Mutating a nanobody against a Fluviispira Hpt domain protein

The target is an Hpt domain-containing protein from Fluviispira.

Target sequence: MGKKNSLVLDKDFEEIIPEFLIKRKSDIAMIRKALEEQNFSLIESLGHKLKGTCGSYGFKELSVLGKKIEDAAKIKKEPNILKSIEKIENYIANVDIKFE

Starting nanobody, numbered sequentially along the chain: EVQLQASGGGLVQAGGSLRLSCAASRSISRRDVMGWYRQAPGKQRELVASILGRITINYPDSVKGRFAISRDNAENTVYLQMNSLKPEDTAVYYCNTLNRDDRQFWGQGTQVTVSS

Co-folded model of the target and the binder:
Amino acid sequence: MGKKNSLVLDKDFEEIIPEFLIKRKSDIAMIRKALEEQNFSLIESLGHKLKGTCGSYGFKELSVLGKKIEDAAKIKKEPNILKSIEKIENYIANVDIKFE
Amino acid sequence: EVQLQASGGGLVQAGGSLRLSCAASRSISRRDVMGWYRQAPGKQRELVASILGRITINYPDSVKGRFAISRDNAENTVYLQMNSLKPEDTAVYYCNTLNRDDRQFWGQGTQVTVSS
């Protein structure tokens, strides 16, 4: 079942939003590596960053997922961290952005 | 590196309005995000509104239709117009910038107190 996350954004920012999403993919890769190392302190910090940056750019669903990663890292719930990572990756892979 | 000065807070009765200002010490790119946050006693700081270029972003449901962020690039200033204020809006309000390198800069807060 393919559900698209469609956004219509100002054309003036066509270069900014793709760059932002690339950086968030890099953050997710860092979280995955931190999880392999069981570095929950770093995961918490990176989850906090995702929550704030995604919120400020208007990506509310991603911000909620960043919060979930942060909270799960505080209590070292690895399956919950991985589940949220996968949701973020899926969101970014399927988001459909139109610039007007 | 950049200094932000928030102002315009005060004591106001429920139903009233306030306009907060956040002046930057130097030019802030239109491609950087500027935002307003608030923190009530015993609660975590929460995003109230942000602006990227001319696009306003991320009003939580509790302030939707009542608060409006705007930006005056000529004065390097961002504003938060707060209407129909409720006691639940009582908080310290902070402004910040978020640049494309994920660096944040925070202003000192301004107290908003809404009495019933």

All structures and binding outcomes here are computational predictions, and none comes from an assay.

The first variant, I55R/L98I, is predicted to bind more weakly than the starting nanobody. In CDR2, Ile55 packs against target Phe13, whereas Arg55 forms a salt bridge to target Asp10 and a hydrogen bond to the backbone of target Glu100. Neighboring Arg54 loses its own bridge to that aspartate. In CDR3, Leu98 rests on target Thr53 and Tyr57, but Ile98 only grazes the surface. The starting sequence remains the current lead.

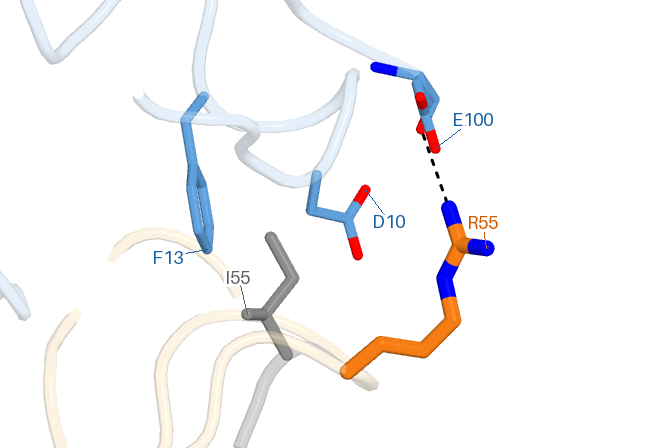
I55R is shown with target Asp10, Phe13 and Glu100, with the old side chain gray, the new one orange and target residues blue. Here and below, any dashes link polar atoms that lie close in one sampled model; the text goes by what most predictions agree on, which may be fewer bonds.

Computed against the current lead, L52V/R54Y/N58W in CDR2 is negative for binding. The shorter Val52 gives up the packing of Leu52 on target Phe13 and Tyr57, and Tyr54 cannot replace the salt bridge to target Asp10. Trp58 settles against target Gly58, but the pose shifts, and the variant is dropped.

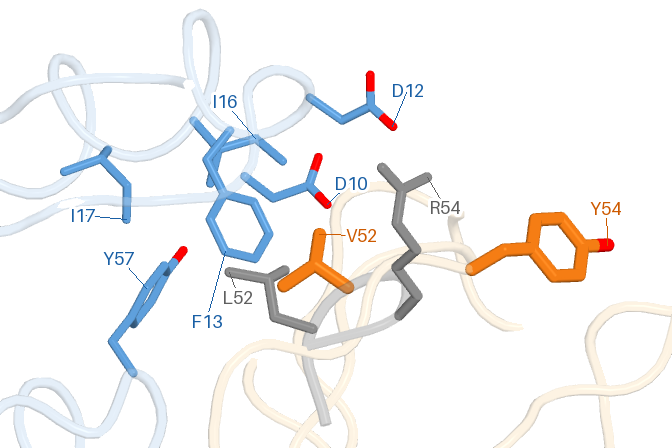
L52V and R54Y are shown with target Asp10, Phe13, Ile16 and Tyr57.

R31K/I55R gives what is predicted to be a better binder. In CDR1, Lys31 keeps the salt bridge to target Glu15 and the packing on Ile16, while binder Val33 picks up the Phe13 contact that positions 31 and 55 release. Arg54 and Arg55 now hydrogen-bond through their backbones to target Asp10, and binder Thr56 bonds to that residue's backbone. This pairing with a target strand may explain the gain, although neither mutation is isolated. The variant becomes the current lead.

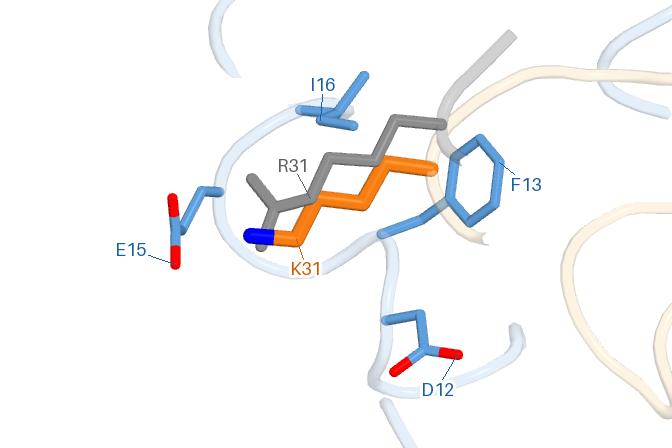
R31K is shown with target Asp12, Phe13, Glu15 and Ile16.

R55N/R100Y is expected to lower affinity sharply. Asn55 loses the backbone bond to target Asp10, as does its neighbor Arg54. In CDR3, Tyr100 packs on target Ile16, Glu19 and Tyr57, but lacks the charge with which Arg100 pairs with Glu19. The added packing apparently cannot offset the polar losses, and the lead stands.

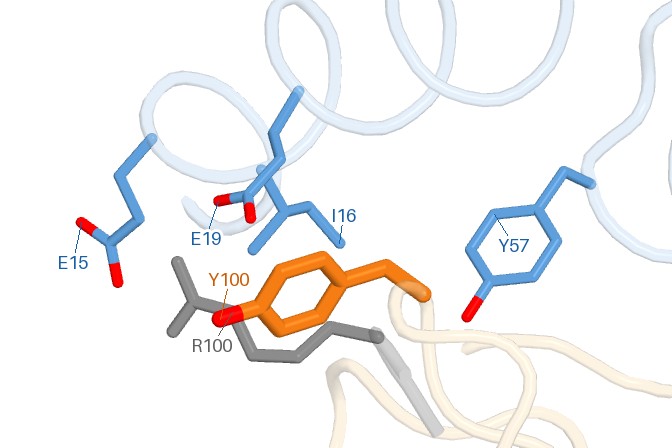
R100Y is shown with target Glu15, Ile16, Glu19 and Tyr57.

R54N/L98N greatly weakens predicted binding. Positions 54 and 55 again lose their backbone bonds to target Asp10, and framework Tyr37 loses its hydrogen bond to target Ser56. Asn98 only brushes target Thr53 and Tyr57, where leucine packs, and a polar amide probably suits this site poorly. Neither mutation is kept.

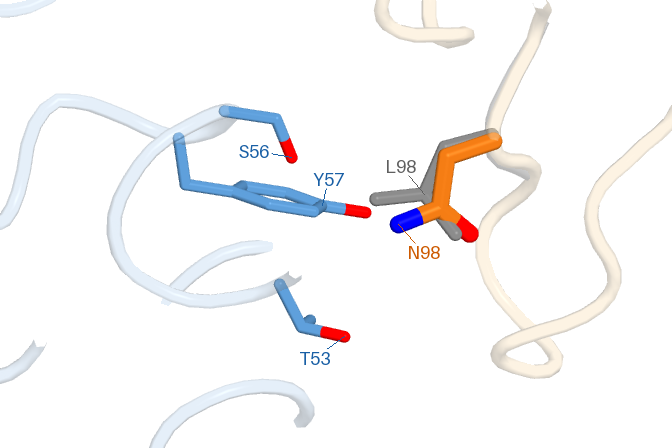
L98N is shown with target Thr53, Ser56 and Tyr57.

Relative to the current lead, D32N/D102P is computed to be strongly negative for binding. Position 32 in CDR1 skims target Phe13 with either residue. In CDR3, Pro102 packs on target Phe20 and Thr53 but forfeits the salt bridges from Asp102 to target Arg24 and Lys49. Removing the acid from this basic patch is the likelier cause, and the variant is set aside.

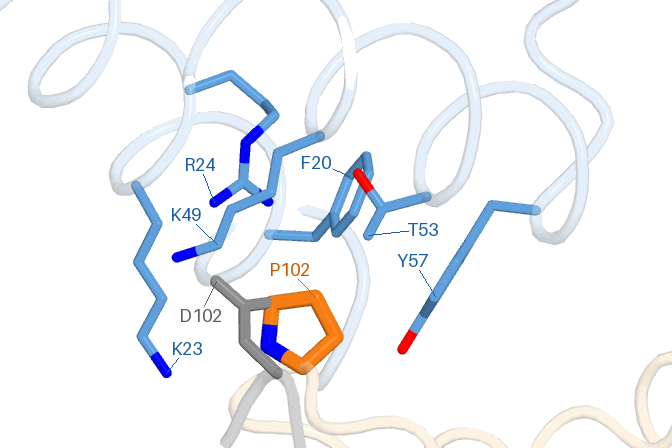
D102P is shown with target Phe20, Arg24, Lys49 and Thr53.

K31P/N58V/L98I is predicted to make a much worse binder. Val58 and Ile98 preserve their predecessors' packing. Pro31 lies against target Asp12, Phe13 and Ile16 but cannot pair with Glu15, and adjacent binder Arg30 loses its salt bridge to Asp12. CDR1 thus seems to lose its hold on an acidic patch, and the lead is unchanged.

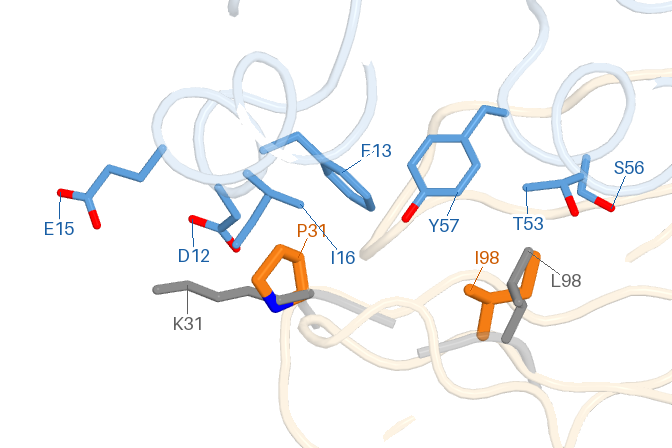
K31P and L98I are shown with target Phe13, Glu15, Ile16, Thr53 and Tyr57.

V33M/R54K is expected to reduce affinity substantially. Met33 retains contact with target Ser56 and Tyr57 but loses Phe13, and binder Leu52 comes off Tyr57, suggesting that the longer side chain disturbs the hydrophobic center. Lys54 keeps its charge yet makes no lasting contact, while Arg55 trades its backbone bond to target Asp10 for a salt bridge. The variant is discarded.

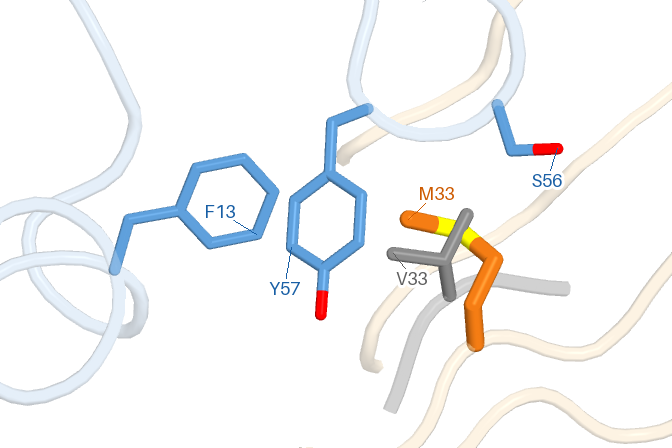
V33M is shown with target Phe13, Ser56 and Tyr57.

K31P/N58V/N99D is predicted to weaken binding greatly and is not retained. The salt bridges from CDR1 to target Asp12 and Glu15 disappear again, while Asp99 in CDR3 loses only a glancing contact with target Tyr57. The repeated pattern points toward the proline, although both variants containing it also carry Val58.

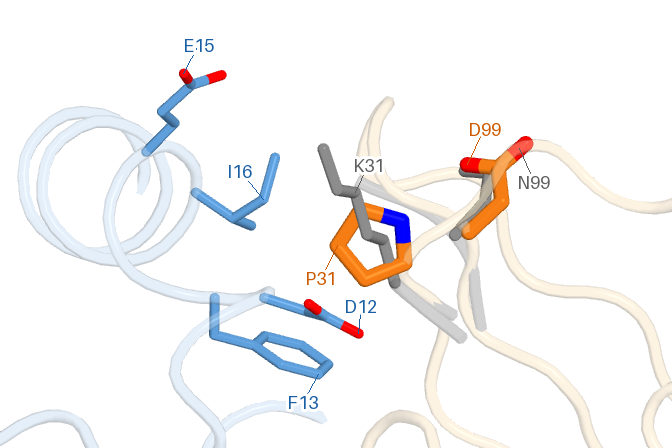
K31P and N99D are shown with target Asp12, Phe13, Glu15 and Ile16.

For S50Q/T56N/Y59F in CDR2, the computed outcome is far below the current lead, which stays. No reliable binding arrangement emerges, so the new contacts are unknown. In the lead, Ser50 and Thr56 hydrogen-bond to the backbones of target Ser56 and Asp10, respectively, and Tyr59 bonds through its backbone to target Lys60. Glutamine may be too long for the close fit at position 50.

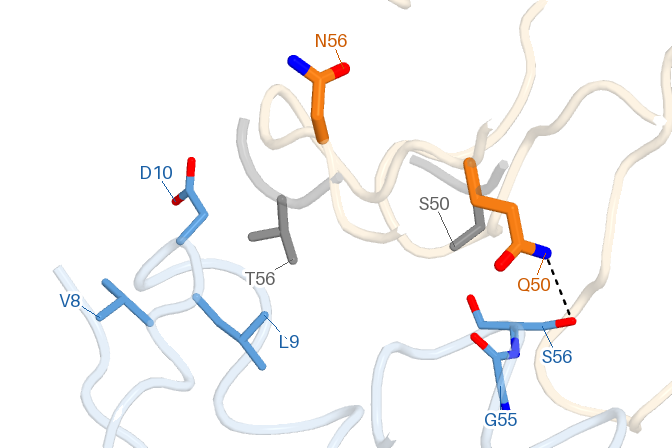
S50Q and T56N are shown with target Leu9, Asp10, Gly55 and Ser56.

R30N/V33P/D101K yields a far poorer binder in the prediction. Asn30 gives up the salt bridge to target Asp12, and Pro33 loses target Phe13. In CDR3, Lys101 puts a positive charge where aspartate paired with target Lys23. Binder residues 50, 54 and 55 also lose hydrogen bonds, so the damage is widespread, and the variant is dropped.

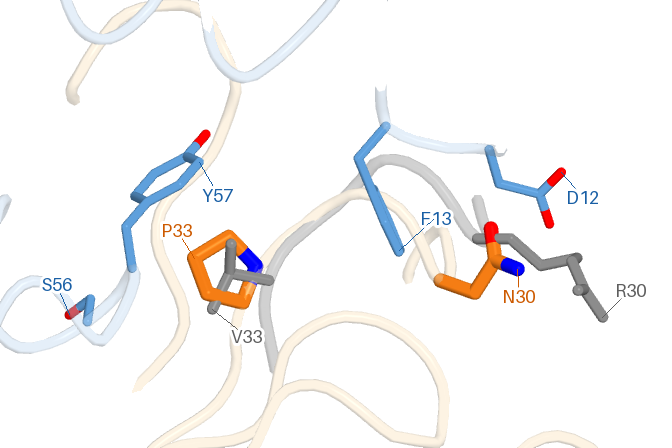
V33P and R30N are shown with target Asp12, Phe13, Ser56 and Tyr57.

V33K/R55K/T56N is expected to cut affinity severely, and the lead holds. The position of this nanobody on the target is too uncertain for contacts to be assigned. Plausibly, Lys33 brings a charge between target Phe13 and Tyr57, where valine packs, while the other mutations alter the segment that bonds to target Asp10.

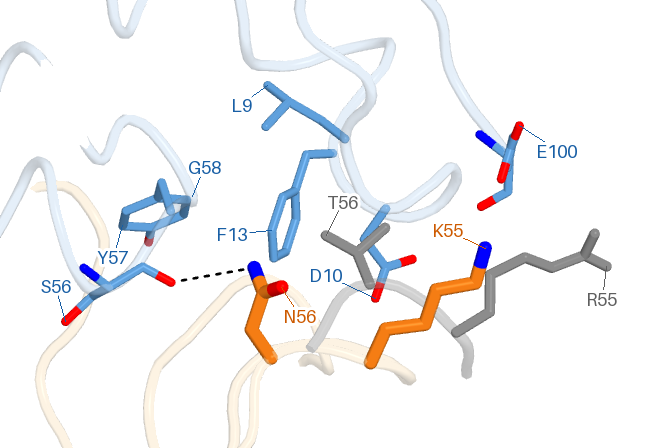
R55K and T56N are shown with target Leu9, Asp10, Phe13 and Glu100.

N58V/L98I/R103N improves predicted binding and becomes the current lead. Val58 packs on target Gly58 as asparagine did, Ile98 touches the target less than leucine, and position 103 in CDR3 makes no stable contact either way. Framework Lys64 moves away from the like charge of target Lys60, but the bonds from binder Tyr59 to Lys60 and from Asp101 to target Lys23 are lost. The contacts do not readily explain the gain. Still, Val58 and Ile98 are clearly tolerated here, which strengthens the case against Pro31.

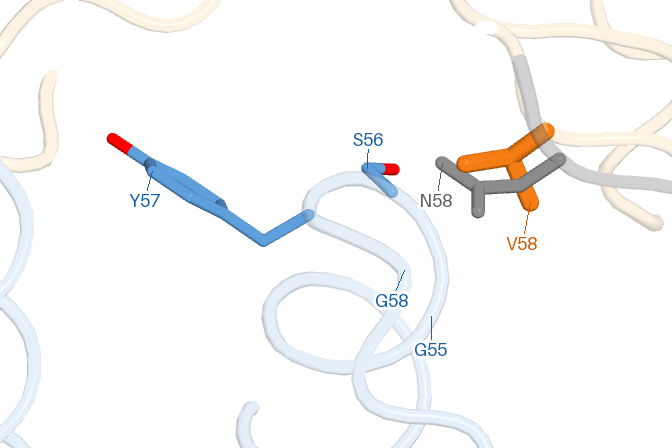
N58V is shown with target Gly55, Ser56, Tyr57 and Gly58.

Compared with this lead, K31F/L52K is computed to be very unfavorable for binding and is discarded. The complex cannot be modelled with confidence. Phenylalanine removes the charge that pairs with target Glu15, and lysine replaces a leucine packed on target Phe13 and Tyr57, so either mismatch could be responsible.

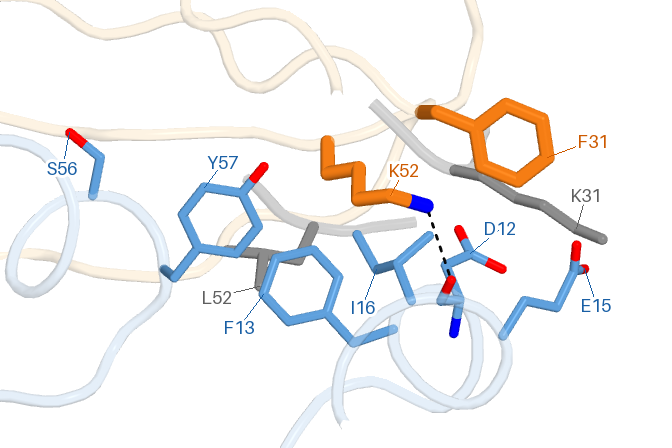
L52K and K31F are shown with target Phe13, Glu15, Ile16 and Tyr57.

D32V/I98L is predicted to be a roughly neutral change. Val32, like aspartate, scarcely reaches target Phe13, while Leu98 restores packing on target Thr53 and Tyr57. Closer packing at position 98 brings no net advantage in this pair, so the current lead keeps Asp32 and Ile98.

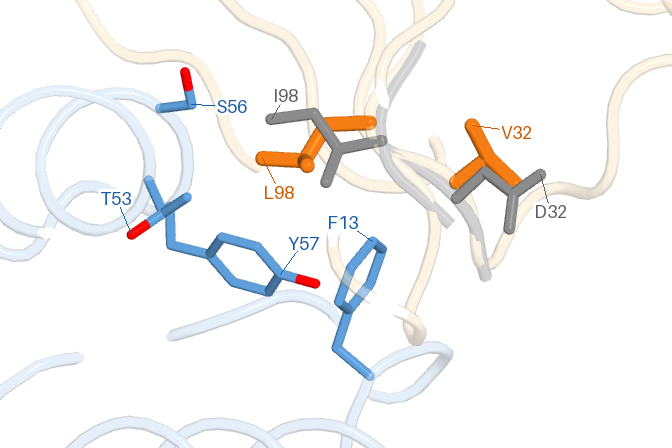
I98L and D32V are shown with target Phe13, Thr53, Ser56 and Tyr57.

M34R/D102E is expected to raise affinity for the target and becomes the current lead. Position 34 in CDR1 has no persistent target contact before or after. The longer Glu102 keeps the salt bridge to target Arg24 and packs on Lys23, leaving Lys49 and the nearby like charge of Asp27. Binder Ile98 also settles onto target Tyr57. A better-placed acid may account for the gain, but an indirect effect of Arg34 cannot be excluded.

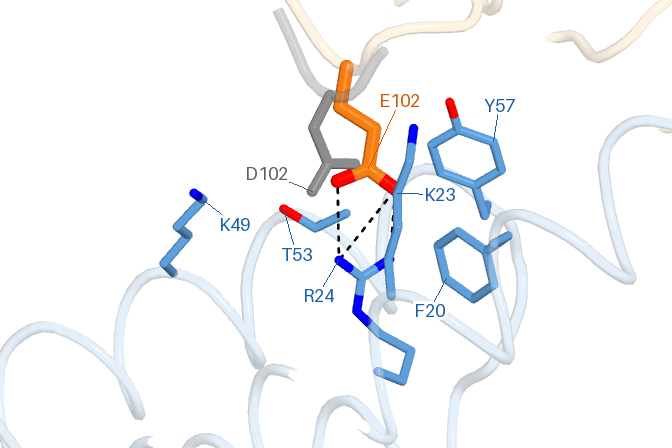
D102E is shown with target Lys23, Arg24, Lys49 and Tyr57.

K31H/R55G/I98L markedly weakens predicted binding and is not kept. His31 makes a hydrogen bond to target Glu15 in place of a salt bridge and loses the packing on Asp12 and Ile16. Gly55 and Thr56 of the binder lose their bonds to target Asp10, perhaps because glycine loosens the loop. Leu98 packs on target Tyr57 just as isoleucine does, making it the least likely cause.

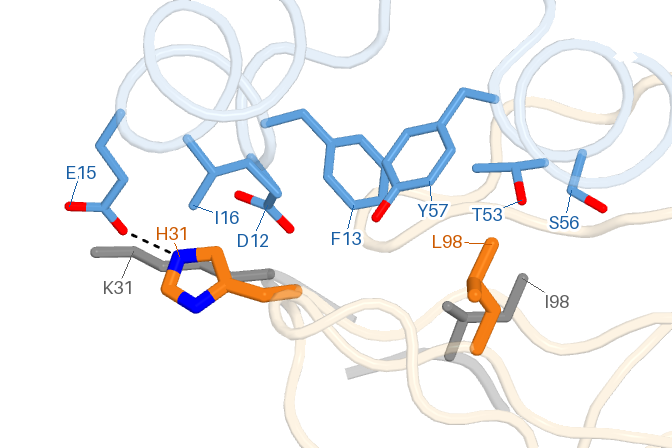
K31H and I98L are shown with target Asp12, Glu15, Ile16 and Tyr57.

The best design overall carries R31K/M34R/I55R/N58V/L98I/D102E/R103N. It has a confidently modelled interface and is predicted to bind far better than the starting nanobody.

Final sequence: EVQLQASGGGLVQAGGSLRLSCAASRSISRKDVRGWYRQAPGKQRELVASILGRRTIVYPDSVKGRFAISRDNAENTVYLQMNSLKPEDTAVYYCNTINRDENQFWGQGTQVTVSS

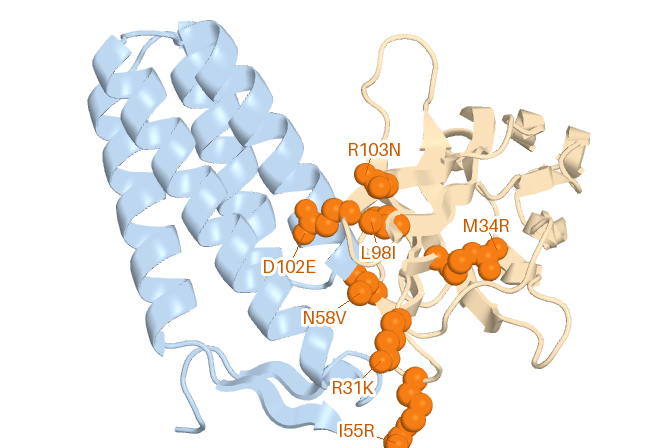
The final complex is shown with the target pale blue, the binder pale orange and side chains that differ from the start as orange spheres.

Against this target, the predictions favor a hydrophobic center surrounded by complementary charges. Target Phe13 and Tyr57 are best met by aliphatic side chains: Val33, Leu52, and isoleucine or leucine at binder position 98. The binder's Arg30, Lys31 and Arg100 supply positive charge to target Asp12, Glu15 and Glu19, while an acid at position 102, glutamate in the best design, meets target Arg24. In CDR2, Arg54, Arg55 and Thr56 hold target Asp10 through hydrogen bonds involving backbone atoms, and binder Tyr37 and the small Ser50 bond to target Ser56.

The predictions disfavor variants that put charged or polar residues into the center, remove the charges at binder positions 30, 31, 100 or 102, or disturb the pairing with target Asp10, even by swapping arginine for lysine. Because every variant combines mutations, these preferences are inferences from recurring patterns.